A binder for this site on a heavy-metal-associated domain-containing protein from Bacteroidota faces a mixed chemical problem. The surface runs from a helix bearing charged, polar and aliphatic side chains, through a loop containing proline and tyrosine, into a β-strand. An antibody Fv must cover the nonpolar parts while compensating any polar group that it removes from water.

The target sequence is: MVKVFKTDVAYTEKAKHIVHHLLQKYPYLCINFDLEDEDKIMRIEGTFFKAADIIHCLKEQGHCCVDLPIDLE

The starting Fv is: VH: QVQLQQSGPRLVRPSQTLSLTCAISGDSISSSGVIWNWIRQSPSRGLEWLGYTYVRDRWINDYAVSVKSRITVNPDTSRNQFTLQLNSVTPEDTALYYCARLDGSGAFDYWGQGTLVTVSS VL: QSALTQPASVSGSPGQSITISCTGTSSDVGNYILLSWYQQHPDKAPKVLLYYWDTRASGVSSRFSGSKSGNTASLTISGLQAEDQADYHCSSRASRGKMVFGGGTKLTVL

A model of the two together, with the target as the first chain:
Amino acid sequence: MVKVFKTDVAYTEKAKHIVHHLLQKYPYLCINFDLEDEDKIMRIEGTFFKAADIIHCLKEQGHCCVDLPIDLE
Amino acid sequence: QVQLQQSGPRLVRPSQTLSLTCAISGDSISSSGVIWNWIRQSPSRGLEWLGYTYVRDRWINDYAVSVKSRITVNPDTSRNQFTLQLNSVTPEDTALYYCARLDGSGAFDYWGQGTLVTVSS
Amino acid sequence: QSALTQPASVSGSPGQSITISCTGTSSDVGNYILLSWYQQHPDKAPKVLLYYWDTRASGVSSRFSGSKSGNTASLTISGLQAEDQADYHCSSRASRGKMVFGGGTKLTVL
């Protein structure tokens, strides 16, 4: 399953920190950032994860995160 | 300290099933936040990821496309171990087989000692 | 056949610095944070050196460093020592969460 998120994560070292935090809870996820995109896209692939849990994790780290429809992008 | 101890036959005939076991000490196969993998190594293909198992609300597996039709990885919680079964082997399956743990840093942090399996008649 | 390309071999003299490359696509290396490096001595299992392309694993010497530029990740070994003679592998997650390895690089210390 693949989910795509708009974020406010601005640069690589912050993205690395977010990935580290997520992998402590969900080590099975594949997580990519496209920081050159103005929406600071985060793409997550894996099984049995919920967008709400991902959004909550980013909020705990002080970041906005919005679930985007897969088919539109 | 986490240790992965491998066991299994070193010689398998073509068309038979290769079976290997990875016993875990210093950690639980049911630990959250880790993934249990099989990887093999040969001179022609280098390191090749084969598949994994891990548990959330149920046991979840995934396999490399190249072996997906022939592979099974099974956890055994009572023995704190996991197994590799590779069916219908050919000489191209001759390799050094490793089990490995993938941790929350996204890296293979502990490896078994390796088992050289020869597929030959 | 590997999604990540490494040179087959590199060599250096004691005290020199050497660099091993790992080249993929933007989805494998450029935008991908989950890249790791492994050292493998003969007849031994691989040992993780770096994760997140540049973060050293516990107990790994600061002589090992990592960088990433475009579609290429690099492992640099400074102050080369005889015990650094080994095979070196990069690894990343491919599309759909599958793990991939580079073809491996044999480092010879002359």
């Amino acid at each position: 399953m693949v989910k795509v998120f708009k974020t406010d994560v601005a640069y690589t070292e912050k993205a690395k920190h977010i990935v580290h935090h997520l992998l402590q809870k969900y080590p099975y996820l594949c997580i990519n950032f496209d920081l050159e995109d103005e929406d600071k896209i985060m793409r997550i692939e894996g099984t049995f994860f919920k967008a709400a849990d991902i959004i909550h994790c980013l909020k705990e780290q002080g970041h906005c995160c919005v679930d985007l429809p897969i088919d539109l992008e | 300290q986490v240790q992965l101890q491998q066991s299994g036959p070193r010689l398998v005939r073509p068309s038979q099933t290769l079976s290997l076991t990875c016993a875990i000490s210093g950690d639980s196969i049911s630990s959250s936040g880790v993934i249990w993998n099989w990887i093999r190594q040969s001179p022609s293909r280098g390191l090749e990821w084969l598949g994994y198992t891990y548990v959330r609300d149920r046991w979840i597996n995934d396999y490399a496309v190249s072996v997906k039709s022939r592979i099974t990885v099974n956890p055994d919680t009572s023995r704190n171990q996991f197994t590799l079964q590779l069916n219908s082997v050919t000489p191209e399956d001759t390799a050094l087989y490793y089990c490995a743990r993938l941790d929350g840093s996204g890296a293979f942090d502990y490896w078994g000692q390796g088992t050289l399996v020869t597929v030959s008649s | 056949q590997s999604a990540l390309t490494q040179p087959a071999s590199v060599s250096g003299s004691p005290g020199q610095s050497i660099t091993i490359s790992c080249t993929g696509t933007s989805s494998d290396v450029g935008n991908y944070i989950l890249l790791s490096w492994y050292q493998q001595h003969p007849d031994k299992a691989p040992k993780v050196l770096l994760y997140y392309w540049d973060t050293r694993a516990s107990g790994v010497s600061s002589r090992f460093s990592g960088s990433k530029s475009g579609n290429t990740a690099s492992l640099t070994i400074s102050g080369l020592q005889a015990e650094d003679q080994a095979d070196y592998h990069c690894s990343s997650r491919a599309s759909r969460g599958k793990m991939v390895f580079g073809g491996g690089t044999k480092l010879t210390v002359l």

Residues are numbered sequentially along each chain, not by an antibody convention. All structures and outcomes described here come from computation, and none from experiment.

## Light-chain W53L

The W53L mutant is expected to bind the target about as well as the baseline, which is the best design so far and here the starting Fv. In CDR-L2, light-chain Trp53 lies against Thr12 and Lys16 of the target helix, whereas leucine finds no stable contact. New hydrogen bonds, from light-chain Asn31 to the target's Phe33 backbone and from light-chain Thr55 to its Lys16, may offset the loss. Tryptophan is retained.

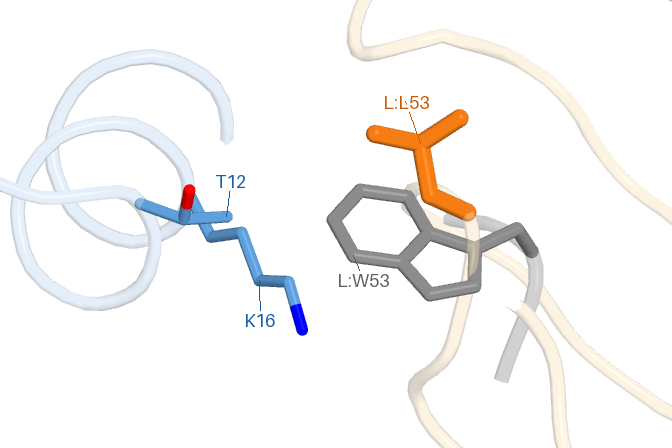
Light-chain W53L is shown near target Thr12 and Lys16, with the old side chain gray, the new one orange and target residues blue. Dashes in these pictures mark polar contacts in a single prediction; the text counts only contacts that most of the models share.

## Light-chain R93F

Predicted affinity is compromised by R93F, and the edit is dropped. Light-chain Arg93, in CDR-L3, hydrogen-bonds to the backbone of target Pro27 and Leu29 and rests on Cys30. The mutant cannot be placed confidently on the target, plausibly because phenylalanine offers backbone carbonyls no donor.

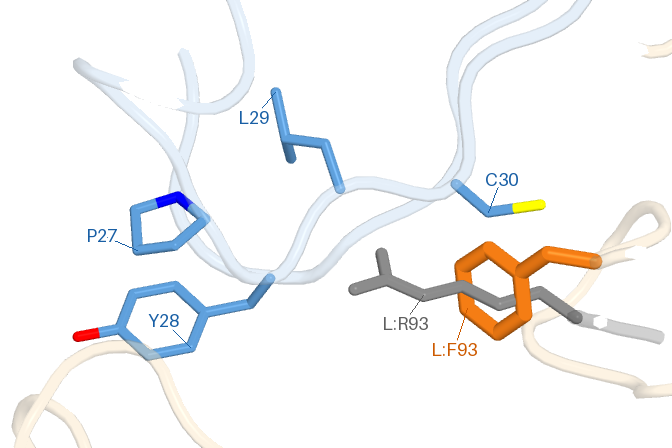
Light-chain R93F is shown with target Pro27, Tyr28, Leu29 and Cys30.

## Heavy-chain R56I

The R56I mutant is predicted to perform better than the baseline and replaces it. In CDR-H2, heavy-chain Arg56 packs against target Tyr28 and hydrogen-bonds to that residue and to the Phe48 backbone. Isoleucine keeps only the packing. The arginine's polar contacts may not repay the cost of desolvating and ordering a long, charged side chain.

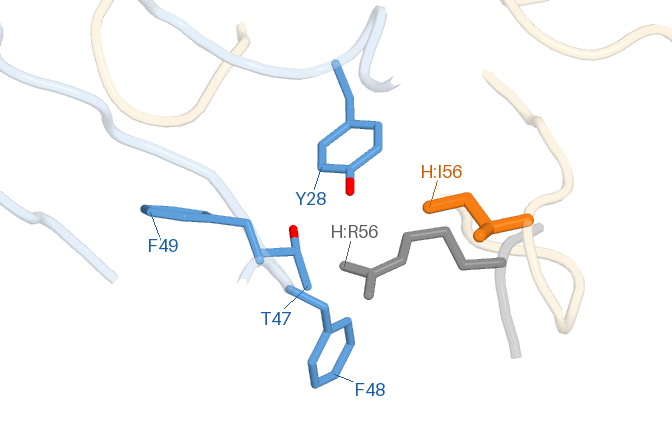
Heavy-chain R56I is shown with target Tyr28, Thr47, Phe48 and Phe49.

## Heavy-chain I35L

Placed in the baseline, I35L appears favorable to modelled binding and is carried forward. Both isomers at this CDR-H1 position contact target Pro27 and Tyr28, and heavy-chain Ile60 now also meets target Thr47. Leucine branches farther from the backbone and may fit the loop more comfortably, although its unchanged partners leave the cause uncertain.

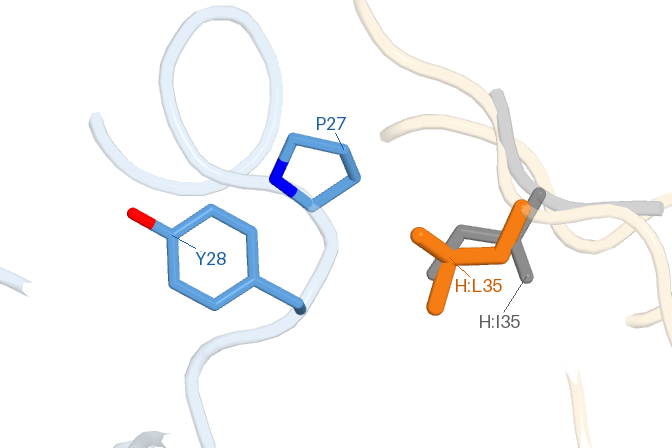
Heavy-chain I35L is shown beside target Pro27 and Tyr28.

## Heavy-chain L35H

Swapped into the baseline, L35H severely impairs predicted binding, so leucine stays. Where heavy-chain Leu35 covers target Pro27 and Tyr28, histidine yields no reliable bound arrangement. With leucine and isoleucine both accommodated, these rings seem to prefer an aliphatic partner to a flat, polar imidazole.

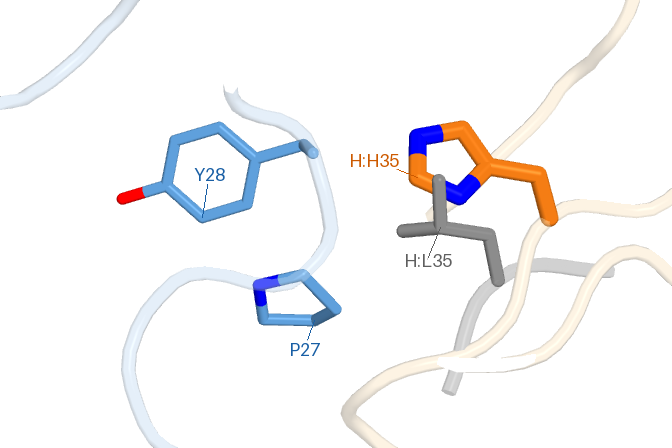
Heavy-chain L35H is shown beside target Pro27 and Tyr28.

## Heavy-chain G33W

The G33W mutant probably binds far more loosely than the baseline, by prediction, and is discarded. Heavy-chain Gly33, in CDR-H1, only grazes target Leu23, Gln24 and Pro27, and with tryptophan the complex is no longer modelled with confidence. There may be no room for an indole, or the loop may need the conformational freedom of glycine.

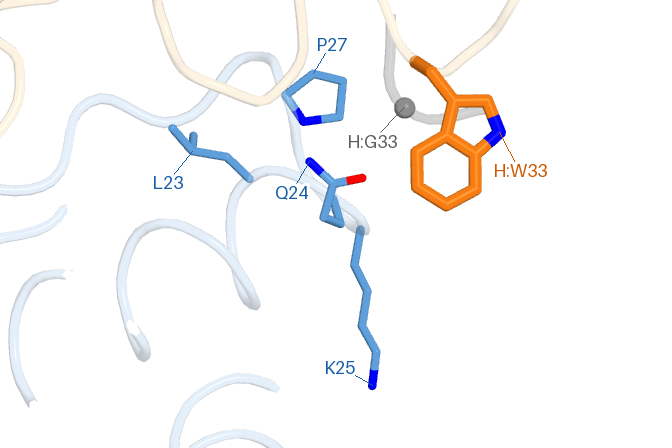
Heavy-chain G33W is shown with target Leu23, Gln24, Lys25 and Pro27.

## Light-chain L34Q

The L34Q mutant is expected to bind more tightly and becomes the baseline. Light-chain Leu34, in CDR-L1, sits against target Val19 and Leu23. Glutamine preserves that packing and adds hydrogen bonds to the backbone of target Leu29 and Ile31. The gain probably reflects its dual character, with methylenes suited to the helix face and an amide that satisfies the adjacent main chain.

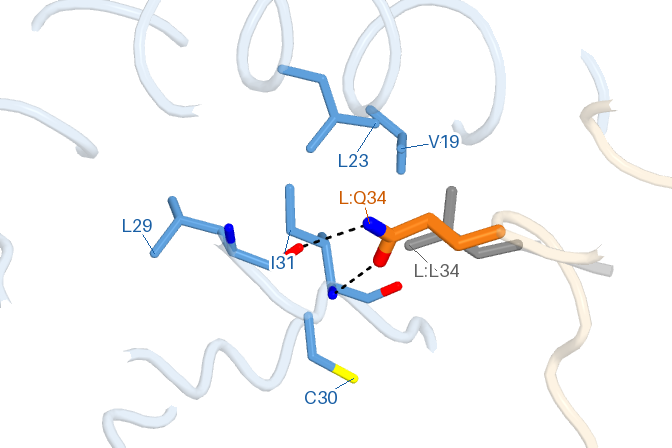
Light-chain L34Q is shown with target Val19, Leu23, Leu29, Cys30 and Ile31.

## Heavy-chain G104S

Computed affinity is essentially unaltered by G104S, and glycine remains. In CDR-H3, heavy-chain Gly104 hydrogen-bonds through its backbone to target Gln24. Serine also bonds to Gln24 and packs against it, which apparently adds little where the amide already has a partner.

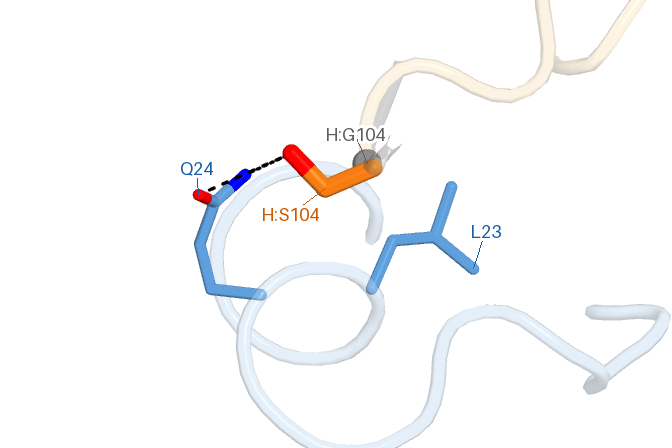
Heavy-chain G104S is shown near target Leu23 and Gln24.

## Heavy-chain Y54N

The Y54N mutant is predicted to perform on par with the baseline and is not adopted. Heavy-chain Tyr54, in CDR-H2, leans on target Pro27 and Tyr28, while the shorter asparagine merely brushes Pro27. Neighbors may compensate, since heavy-chain Arg58 now reaches target Phe48, and heavy-chain Ile60 reaches target Tyr28 and Phe48.

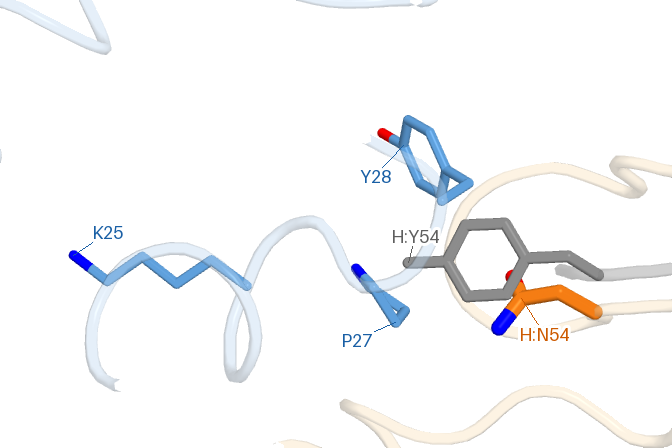
Heavy-chain Y54N is shown with target Lys25, Pro27 and Tyr28.

## Light-chain R96S

The R96S edit seems inconsequential for modelled binding, and the baseline stands. Light-chain Arg96, in CDR-L3, packs against target Glu45 and hydrogen-bonds to it through its own backbone. Serine scarcely reaches Glu45, and light-chain Asn31 loses its packing with target Phe33. Despite their opposite charges, the arginine and glutamate show no salt bridge, which may explain the tolerance.

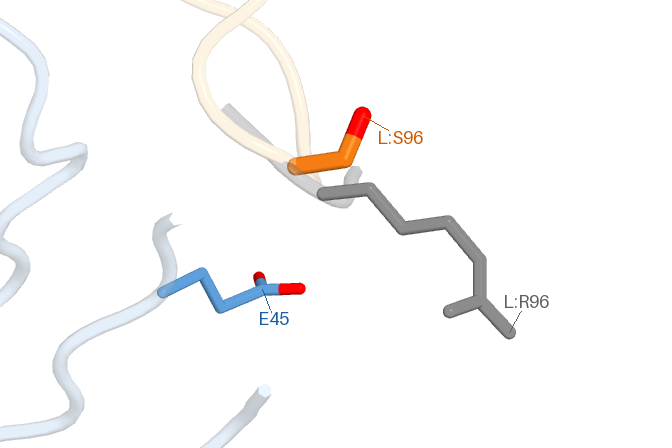
Light-chain R96S is shown beside target Glu45.

## Light-chain Y32L and I33L

Introduced together, Y32L and I33L boost predicted binding, and both CDR-L1 edits are kept. Light-chain Tyr32 has no persistent contact in the baseline, and its replacement only skims target Asn32. Light-chain Ile33 contacts target Ala15 and Val19, whereas leucine there contacts Val19 and Phe33.

Elsewhere, light-chain Asn31 trades packing against target Phe33 for a backbone hydrogen bond to target Asn32, and light-chain Tyr52 gains contact with target Leu23. Light-chain Arg93 gains packing with target Leu29 but loses a hydrogen bond to the target's Tyr28 backbone. A leucine bridging helix and strand is a plausible benefit, but neither edit can be credited alone.

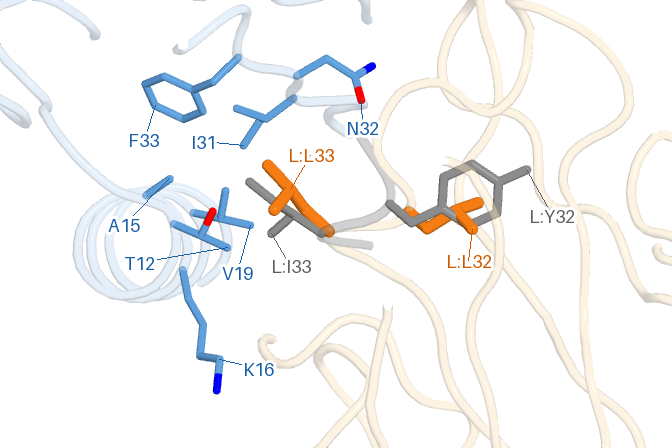
Light-chain Y32L and I33L are shown with target residues including Ala15, Val19, Asn32 and Phe33.

## Light-chain G30R

In computed affinity, G30R is probably indistinguishable from the baseline, and it is set aside. Light-chain Gly30, in CDR-L1, makes marginal contact with target Asn32. Arginine packs against target Asn32 and Arg43, but repulsion from the latter may cancel any benefit, or the added contact may simply be worth little.

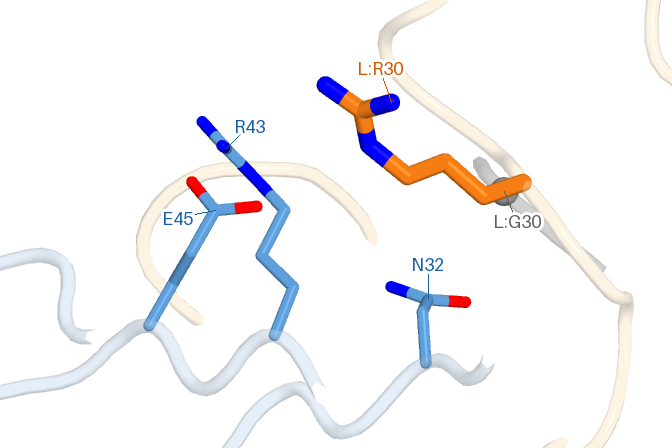
Light-chain G30R is shown with target Asn32, Arg43 and Glu45.

## Light-chain A94T

The A94T mutant is expected to bind less tightly than the baseline, so alanine is retained. Either residue at this CDR-L3 position makes only glancing contact with target Cys30. Light-chain Arg93 loses its packing with target Leu29, while heavy-chain Tyr54 gains contact with target Pro27. The branched threonine may disturb the neighboring arginine, though its own contacts do not explain the decline.

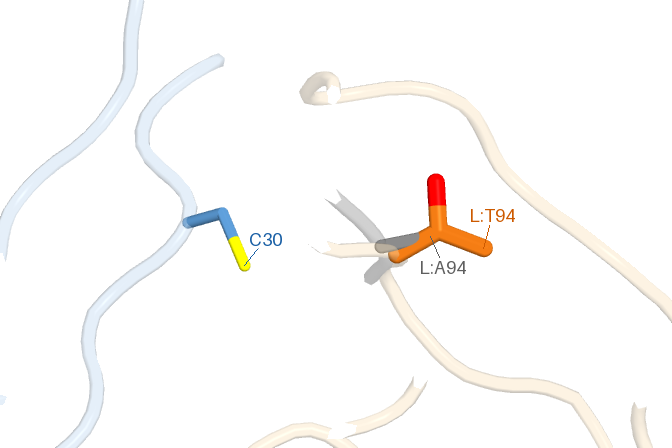
Light-chain A94T is shown beside target Cys30.

## Light-chain G30K

Predicted affinity is effectively unchanged by G30K, and glycine again stays. Lysine turns the faint contact with target Asn32 into packing, without a close approach to target Arg43. Since neither lysine nor arginine helps, contact here seems of little value even when repulsion is avoided.

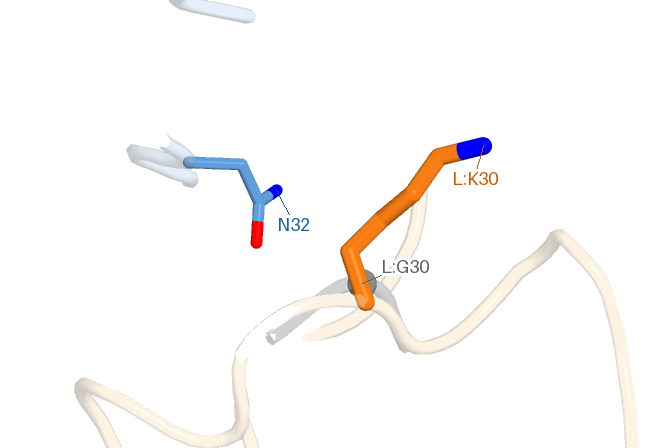
Light-chain G30K is shown beside target Asn32.

## Heavy-chain S105Y

The S105Y mutant performs level with the baseline in the predictions and is not carried forward. Heavy-chain Ser105, in CDR-H3, lightly touches target His20, Leu23 and Gln24, whereas tyrosine settles against His20 alone. That histidine is already engaged by light-chain Tyr52, so another ring may be redundant.

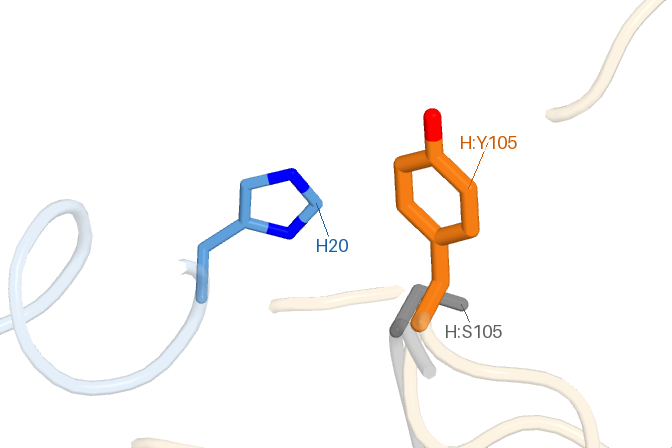
Heavy-chain S105Y is shown beside target His20.

## The resulting design and the site's preferences

The best design combines heavy-chain I35L and R56I with light-chain Y32L, I33L and L34Q. It is predicted to bind far better than the starting Fv, through a confidently modelled interface.

Its sequence is: VH: QVQLQQSGPRLVRPSQTLSLTCAISGDSISSSGVLWNWIRQSPSRGLEWLGYTYVIDRWINDYAVSVKSRITVNPDTSRNQFTLQLNSVTPEDTALYYCARLDGSGAFDYWGQGTLVTVSS VL: QSALTQPASVSGSPGQSITISCTGTSSDVGNLLQLSWYQQHPDKAPKVLLYYWDTRASGVSSRFSGSKSGNTASLTISGLQAEDQADYHCSSRASRGKMVFGGGTKLTVL

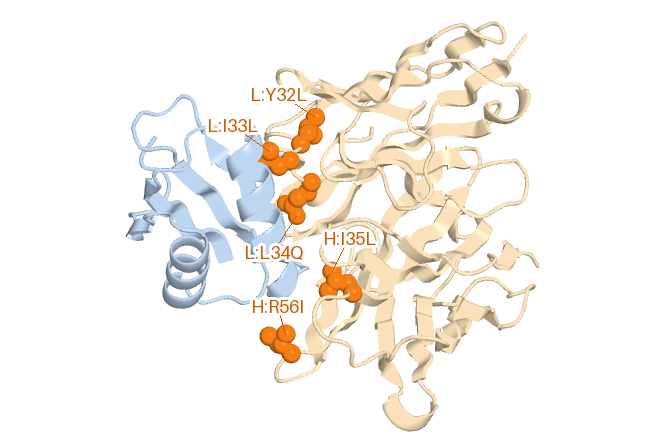
The whole final complex is shown with the target pale blue, the binder pale orange and the side chains that differ from the start as orange spheres.

The predictions favor aliphatic side chains around the target's Pro27 and Tyr28, with leucine at heavy-chain position 35 and isoleucine over arginine at heavy-chain position 56. They also favor hydrogen-bonding partners for the target backbone at Pro27, Leu29 and Ile31, supplied by light-chain Arg93 and Gln34. Leucines at light-chain positions 32 and 33 are preferred as a pair, the latter spanning target Val19 and Phe33. Along the helix, light-chain Tyr52 hydrogen-bonds to target His20 and light-chain Asp54 forms a salt bridge with target Lys16, although no mutant tests either.

The predictions disfavor histidine at heavy-chain position 35 and tryptophan in place of heavy-chain Gly33 most strongly, followed by phenylalanine at light-chain position 93 and threonine at light-chain position 94. The larger side chains tried at light-chain position 30 and heavy-chain positions 104 and 105 bring no computed gain, suggesting that this site rewards well-matched chemistry more than added contact.